Researcher: The target is a DUF971 domain-containing protein from a Chloroflexota bacterium, possibly just one domain of it. The site is mostly strands and loops, with a little helix. The binder is a 74-residue minibinder.

Target sequence: MSDRNASPELLPTNIAADREAATLTIDWNDGESCTYTFDLLRNACPCAQCRGGHENMKAEPDDDVLIIPLMVSTATKLRDVSAVGNYAINIEWEDGHSYGMYNWHYLRVLCDKMKT

Starting binder: SNIMSDEELEELIRRFLRLQKQRGGKFKNEIKASIQIMIIMMMVRQELKKRGASPEEEKAYYKKALALIAKLRN

Predicted starting complex, target first:
Amino acid sequence: MSDRNASPELLPTNIAADREAATLTIDWNDGESCTYTFDLLRNACPCAQCRGGHENMKAEPDDDVLIIPLMVSTATKLRDVSAVGNYAINIEWEDGHSYGMYNWHYLRVLCDKMKT
Amino acid sequence: SNIMSDEELEELIRRFLRLQKQRGGKFKNEIKASIQIMIIMMMVRQELKKRGASPEEEKAYYKKALALIAKLRN
Repeated sequence: MSDRNASPELLPTNIAADREAATLTIDWNDGESCTYTFDLLRNACPCAQCRGGHENMKAEPDDDVLIIPLMVSTATKLRDVSAVGNYAINIEWEDGHSYGMYNWHYLRVLCDKMKT
Repeated sequence: SNIMSDEELEELIRRFLRLQKQRGGKFKNEIKASIQIMIIMMMVRQELKKRGASPEEEKAYYKKALALIAKLRN
């Protein structure tokens, strides 16, 4: 148990929102920095309602979340970001949607997809 | 055994608070502050695990770390 937790565990070292730019930036403990637009995050919401399943929230974003429909939102606006334990953030959007729990793995895979 | 001295804990927390301030000119709302607190708490927990802390020791350091963050976040 202890040795497996000693492996490089991927964790954020900073999370910050820029409401004017409509972006969320996460710095990671491996030195990577990821900037997500609010439109992308809203489109990629992993919750059961957005992804059609209650049994398991999506572990990884689908590739098609990078394709943001023009009609999704013309001004996706962040209402709040809050911690979920020590393993995720919850994002509440101004449209009232608040069920999205973005764990660190999900966010990092999303970031990696943006950079390929 | 001695997991982490009070001085080490305080310095760890001060270091992360300084790094956050260096980036903080764009983000001046409480959402950022609460997320920063969570991040610091995760880093403290990670360091305690590296040093072999028991669950009871983690709990004791958790409360101490929260109190220090509240004090130092001016």

Modeller: All the structures and binding outcomes here come from a model, and none is a measurement. Each candidate is compared with the baseline, the best design up to that point.

Researcher: What does I35V do in the binder?

Modeller: It is computed to be favorable and becomes the baseline. In helix 2, isoleucine lies against target I15, V81 and S82; the smaller valine trades I15 for A83. Binder I31 also reaches target A17, and binder E30 forms a salt bridge with target R19, so trimming one carbon may let the neighboring loop settle closer.

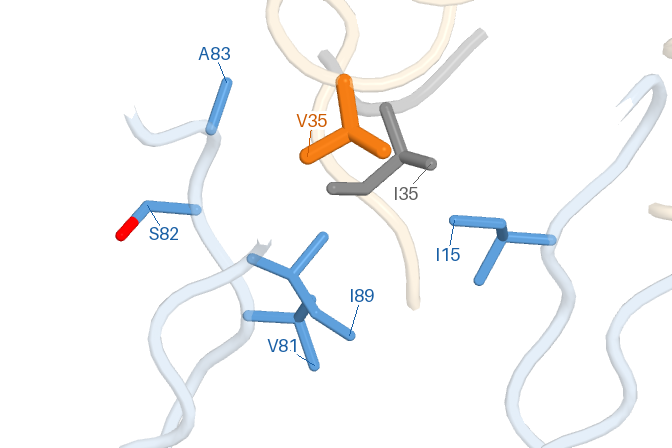
I35V near target I15, V81, S82 and A83, with the old side chain gray, the new one orange and target residues blue. The close-ups each come from a single predicted structure, whose polar contacts are dashed; the description keeps to bonds found in a majority of the models.

Researcher: And E30L+M38F+R51I?

Modeller: That is computed to be strongly unfavorable, with no reliable placement on the target. Leucine cannot keep E30's salt bridge, and a rigid ring may fit poorly where flexible M38, in helix 2, meets target A83, N86 and W104. Binder R51 only grazes the target. No single edit can be blamed.

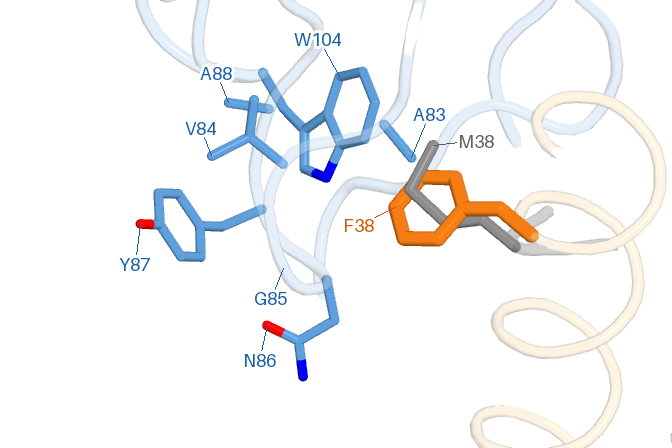
M38F with target A83, G85, N86 and W104.

Researcher: How does R23N+K49R+K50Q fare?

Modeller: It is computed to be unfavorable. R23, in binder helix 1, rests on target N14 and pairs with target D27's negative charge. In helix 2, K49 brushes target E9 and K50 hydrogen-bonds to the backbone of target R4. None of the replacements holds a lasting contact.

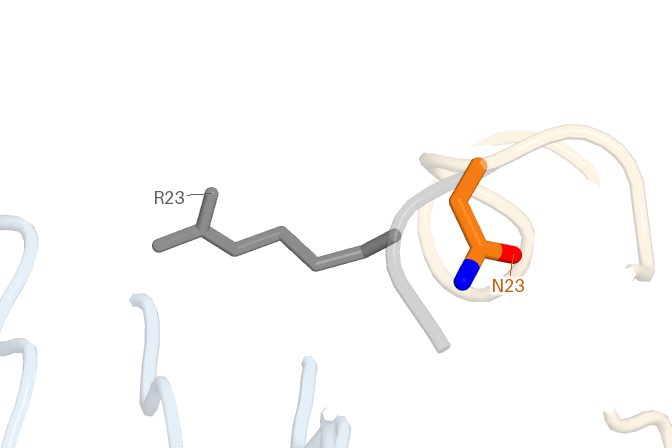
R23N, with the old binder laid onto the new pose and no target residue close enough to draw.

Researcher: What about M38I+I39N?

Modeller: The pair is computed to be very unfavorable, and the binder's position becomes uncertain. I39, in helix 2, covers target T13, N14 and I15. Asparagine probably serves that spot poorly, being short and polar, though branched isoleucine at 38 may also fit badly.

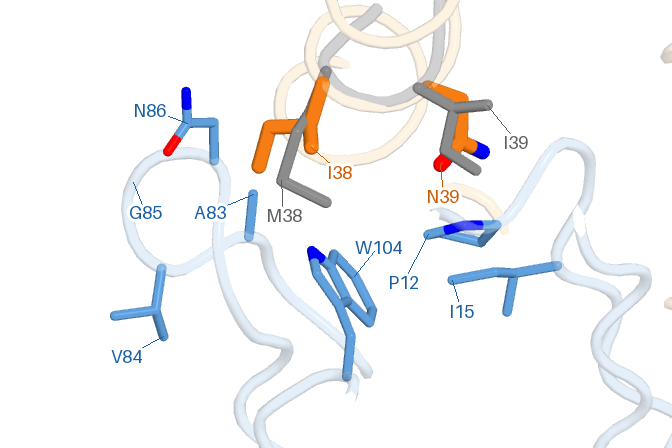
M38I+I39N laid onto the earlier design's pose, with target P12, I15, A83 and W104.

Researcher: What happens with Q20T+E30L+M42W?

Modeller: A strongly unfavorable result is computed, without a trustworthy pose. M42, in helix 2, nestles among target L11, P12, N86 and W104, where tryptophan may be too bulky. But E30's charge goes too, and Q20, lightly touching target T13 and N14 from helix 1, is shortened, so the cause is unresolved.

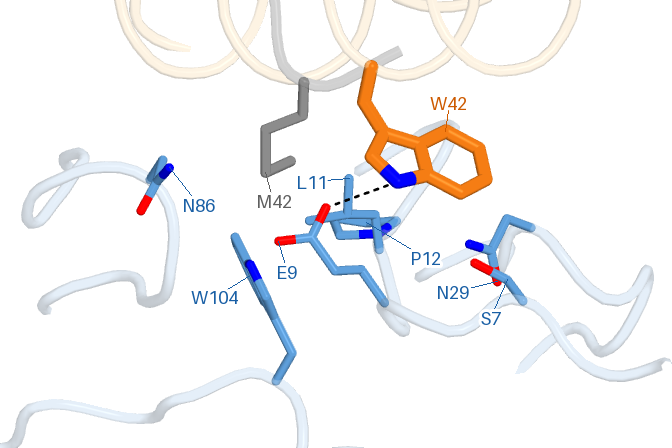
M42W with target L11, P12, N86 and W104.

Researcher: And K28A+Q46K?

Modeller: Together they are computed to be unfavorable. Alanine removes the salt bridge from binder loop residue K28 to target E20. In helix 2, Q46 leans on target L11 and hydrogen-bonds to target N29, whereas lysine only skims them and E9. Either loss could matter.

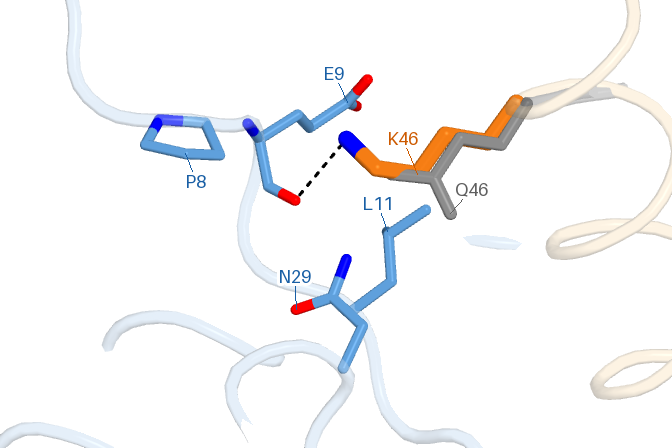
Q46K with target E9, L11 and N29.

Researcher: What does R23N do alone?

Modeller: Alone, it is computed to be unfavorable. Contact with target N14 and D27 disappears, suggesting asparagine is too short to reach. Binder E30 also loses its bridge to target R19, which binder N29 now touches.

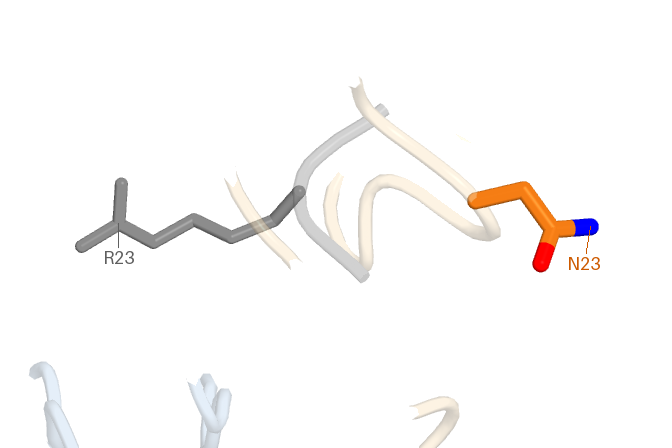
R23N, with the old binder laid onto the new pose and no target residue near enough to show.

Researcher: How about E30D+M38L+I39Y?

Modeller: This candidate is computed to be highly unfavorable and has no dependable pose. Aspartate keeps the charge facing target R19 but shortens its reach, leucine adds a branch near target W104, and tyrosine may crowd target T13 to I15. Their effects cannot be separated.

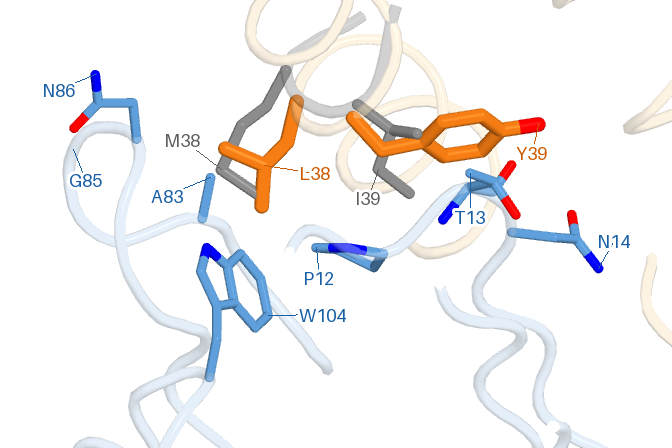
M38L+I39Y with target P12, T13, N14, A83 and W104.

Researcher: And I39Q+R51A?

Modeller: These edits are computed to be strongly unfavorable, again leaving the pose unresolved. Binder R51, in helix 2, scarcely reaches target R4, so the likelier cause is a polar amide replacing I39's hydrocarbon against target I15. That remains an inference.

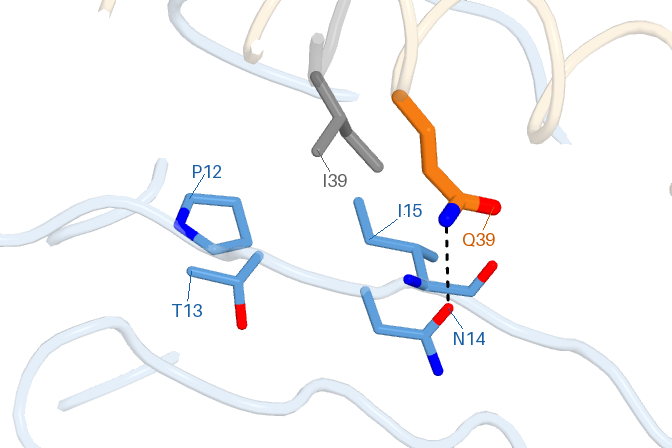
I39Q with target P12, T13, N14 and I15.

Researcher: What comes of R23K+E30M+K32E?

Modeller: The combination is computed to be unfavorable. K23 keeps arginine's contacts. M30 loses the bridge to target R19 but reaches target F38 and L78, and both M30 and E32 make backbone hydrogen bonds with target V81. However, binder loop residue K32 pairs with target D80, and glutamate puts like charges together there. The lost charge pairs may outweigh the added contacts.

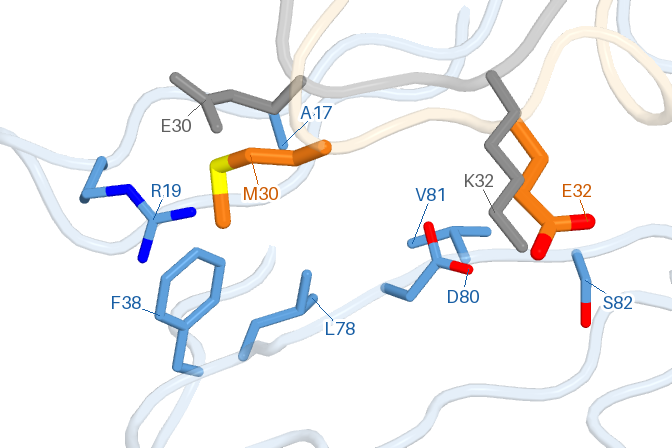
E30M+K32E with target R19, F38, L78, D80 and V81.

Researcher: What about I31L?

Modeller: The swap is computed to be unfavorable. From the binder loop, isoleucine touches target I15, A16, A17 and V81; leucine retains only I15 and V81. The two are the same size, so the position of the branch appears to matter.

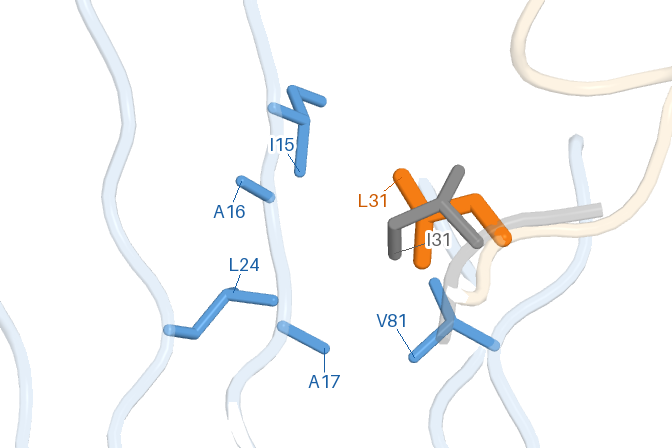
I31L with target I15, A16, A17 and V81.

Researcher: And F27R?

Modeller: It is computed to be favorable and is carried forward. This loop phenylalanine has no consistent target contact, and arginine just brushes target T25. Nearby, binder N29 gains contact with target A16, and binder N29 and E30 both hydrogen-bond to target A17's backbone, although binder K32 stops packing against target D80. The benefit seems indirect, perhaps a repositioned loop.

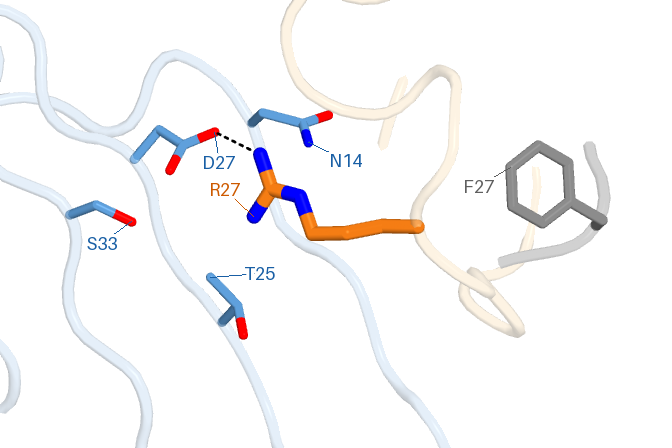
F27R, with the old binder laid onto the new pose, beside target N14, T25, D27 and S33.

Researcher: How does M38Q+I39L+M43H do?

Modeller: This helix 2 trio is computed to be favorable and joins the baseline. Q38 gives up methionine's packing on target N86 and W104 but hydrogen-bonds to target G85's backbone. L39 stays hydrophobic, exchanging target T13 for P12 and W104. H43 leaves T13 for target L11 and hydrogen-bonds to P12's backbone. Binder F16 and Q20 also settle against target T13 and N14, respectively. Polar groups seem useful where they find backbone partners, but the credit belongs to the set.

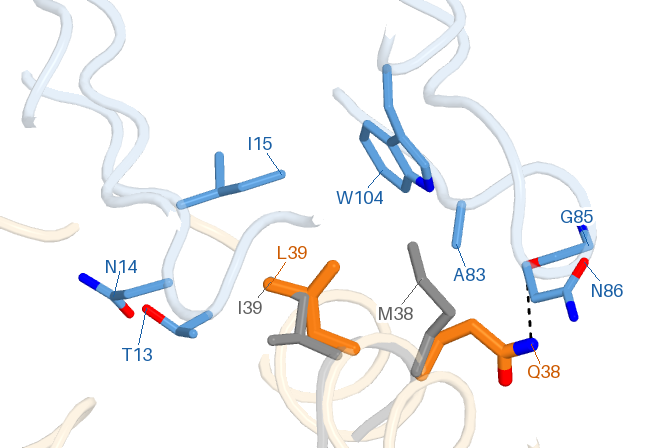
I39L+M38Q with target N14, I15, A83, G85 and W104.

Researcher: What does R45L change?

Modeller: It is computed to be about neutral, so the baseline stays. Both side chains only graze target N86 from helix 2, suggesting that charge matters little here.

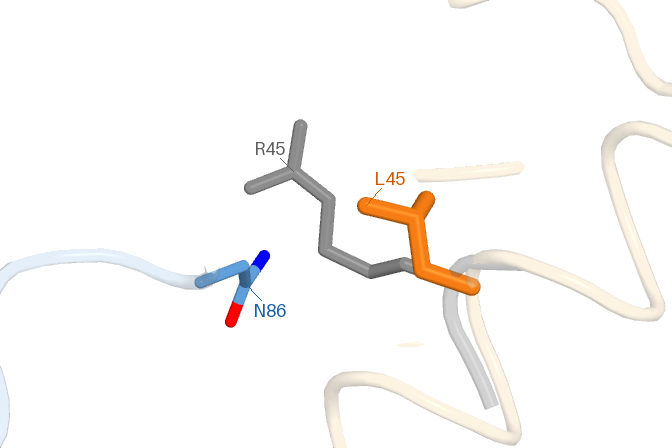
R45L with target N86.

Researcher: And R23K+R45Y?

Modeller: The pair is computed to be favorable and is kept. Lysine still lies against target D27, but lacks arginine's salt bridge, its contact with target N14 and its hydrogen bond to target S33. Y45 remains marginal beside target N86. The contacts do not explain the gain, though they show that this salt bridge is dispensable here.

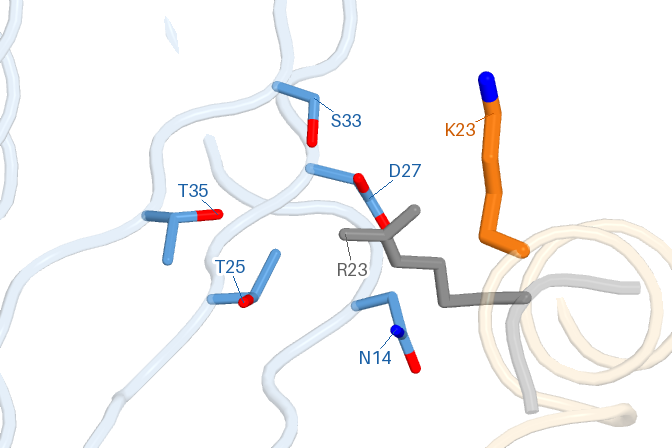
R23K with target N14, D27 and S33.

Researcher: What about H43Q?

Modeller: That edit is computed to be strongly unfavorable. Glutamine preserves the hydrogen bond to target P12's backbone but loses the packing on target L11. Binder F16 and Q20 also lose packing contacts, despite gains at binder E30 and I31. The hydrogen bond alone seems insufficient, and histidine's ring may help seat both helices.

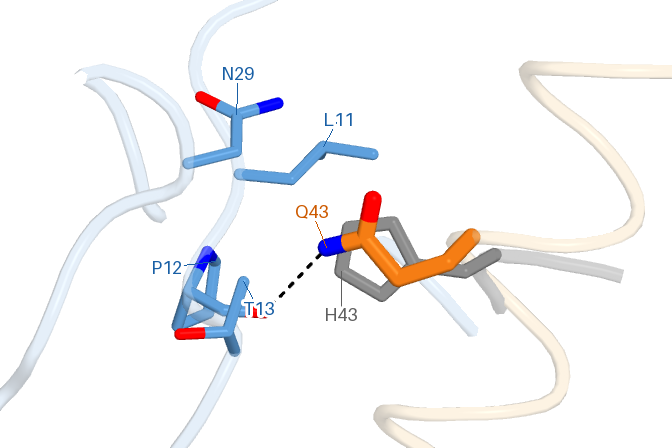
H43Q with target L11, P12 and T13.

Researcher: And N29G?

Modeller: A large unfavorable change is computed. This binder loop asparagine hydrogen-bonds to the backbone of target I15 and A17 and rests on A16, while glycine makes only faint contact with A16 to D18. Binder E30's hydrogen bond to target R19's backbone also goes. Removing the side chain probably both unfastens the loop and makes it floppier.

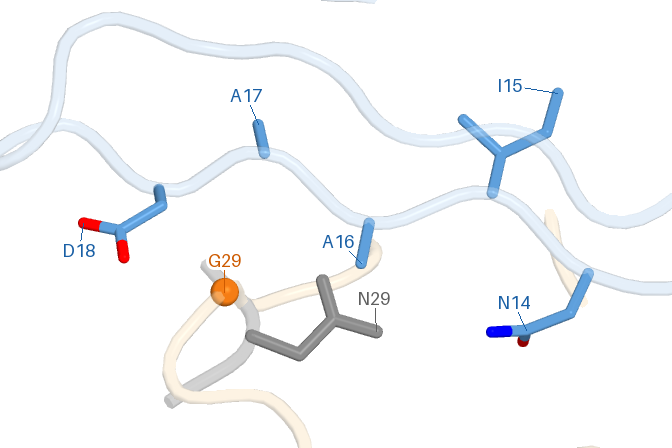
N29G with target I15, A16, A17 and D18.

Researcher: Which design is best overall?

Modeller: The one carrying R23K+F27R+I35V+M38Q+I39L+M43H+R45Y. It is computed to be far more favorable than the start, with a confidently predicted interface.

Final binder: SNIMSDEELEELIRRFLRLQKQKGGKRKNEIKASVQIQLIMMHVYQELKKRGASPEEEKAYYKKALALIAKLRN

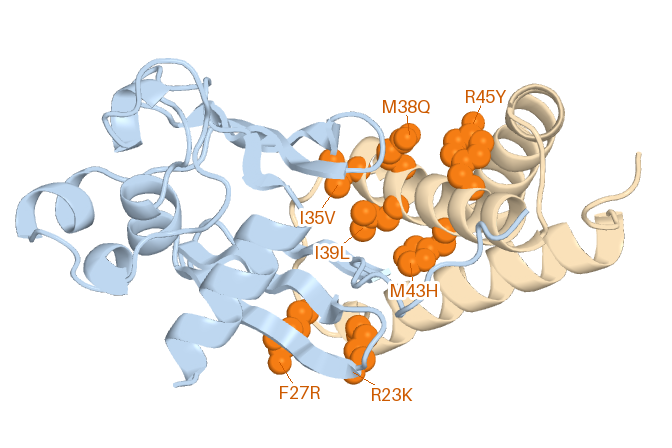
The whole final complex, with the target pale blue, the binder pale orange and side chains that differ from the start as orange spheres.

Researcher: So what does this target want from a binder?

Modeller: The predictions favor a hydrophobic center on helix 2, bordered by hydrogen bonds to the target's backbone. Binder L39 and M42 cover target P12 and W104, with small V35 against target S82. Around them, binder Q36 bonds to target N14 and I15, Q38 to target G85 and N86, and H43 to target P12 while covering L11, which binder Q46 also touches.

In the binder loop, they favor asparagine at 29 and isoleucine at 31 along target I15 to A17, glutamate at 30 beside target R19, lysine at 32 opposite target D80, and arginine over phenylalanine at 27. On helix 1, F16 and Q20 meet target T13 and N14, and position 23 appears to need a long side chain reaching target D27. Position 45 seems tolerant.

Single edits argue against asparagine at 23, glycine at 29, leucine at 31 and glutamine at 43. With less certainty, since they appear only in combinations, the predictions also disfavor polar or aromatic residues at 39, branched or aromatic hydrophobes at 38, tryptophan at 42 and a negative charge facing target D80.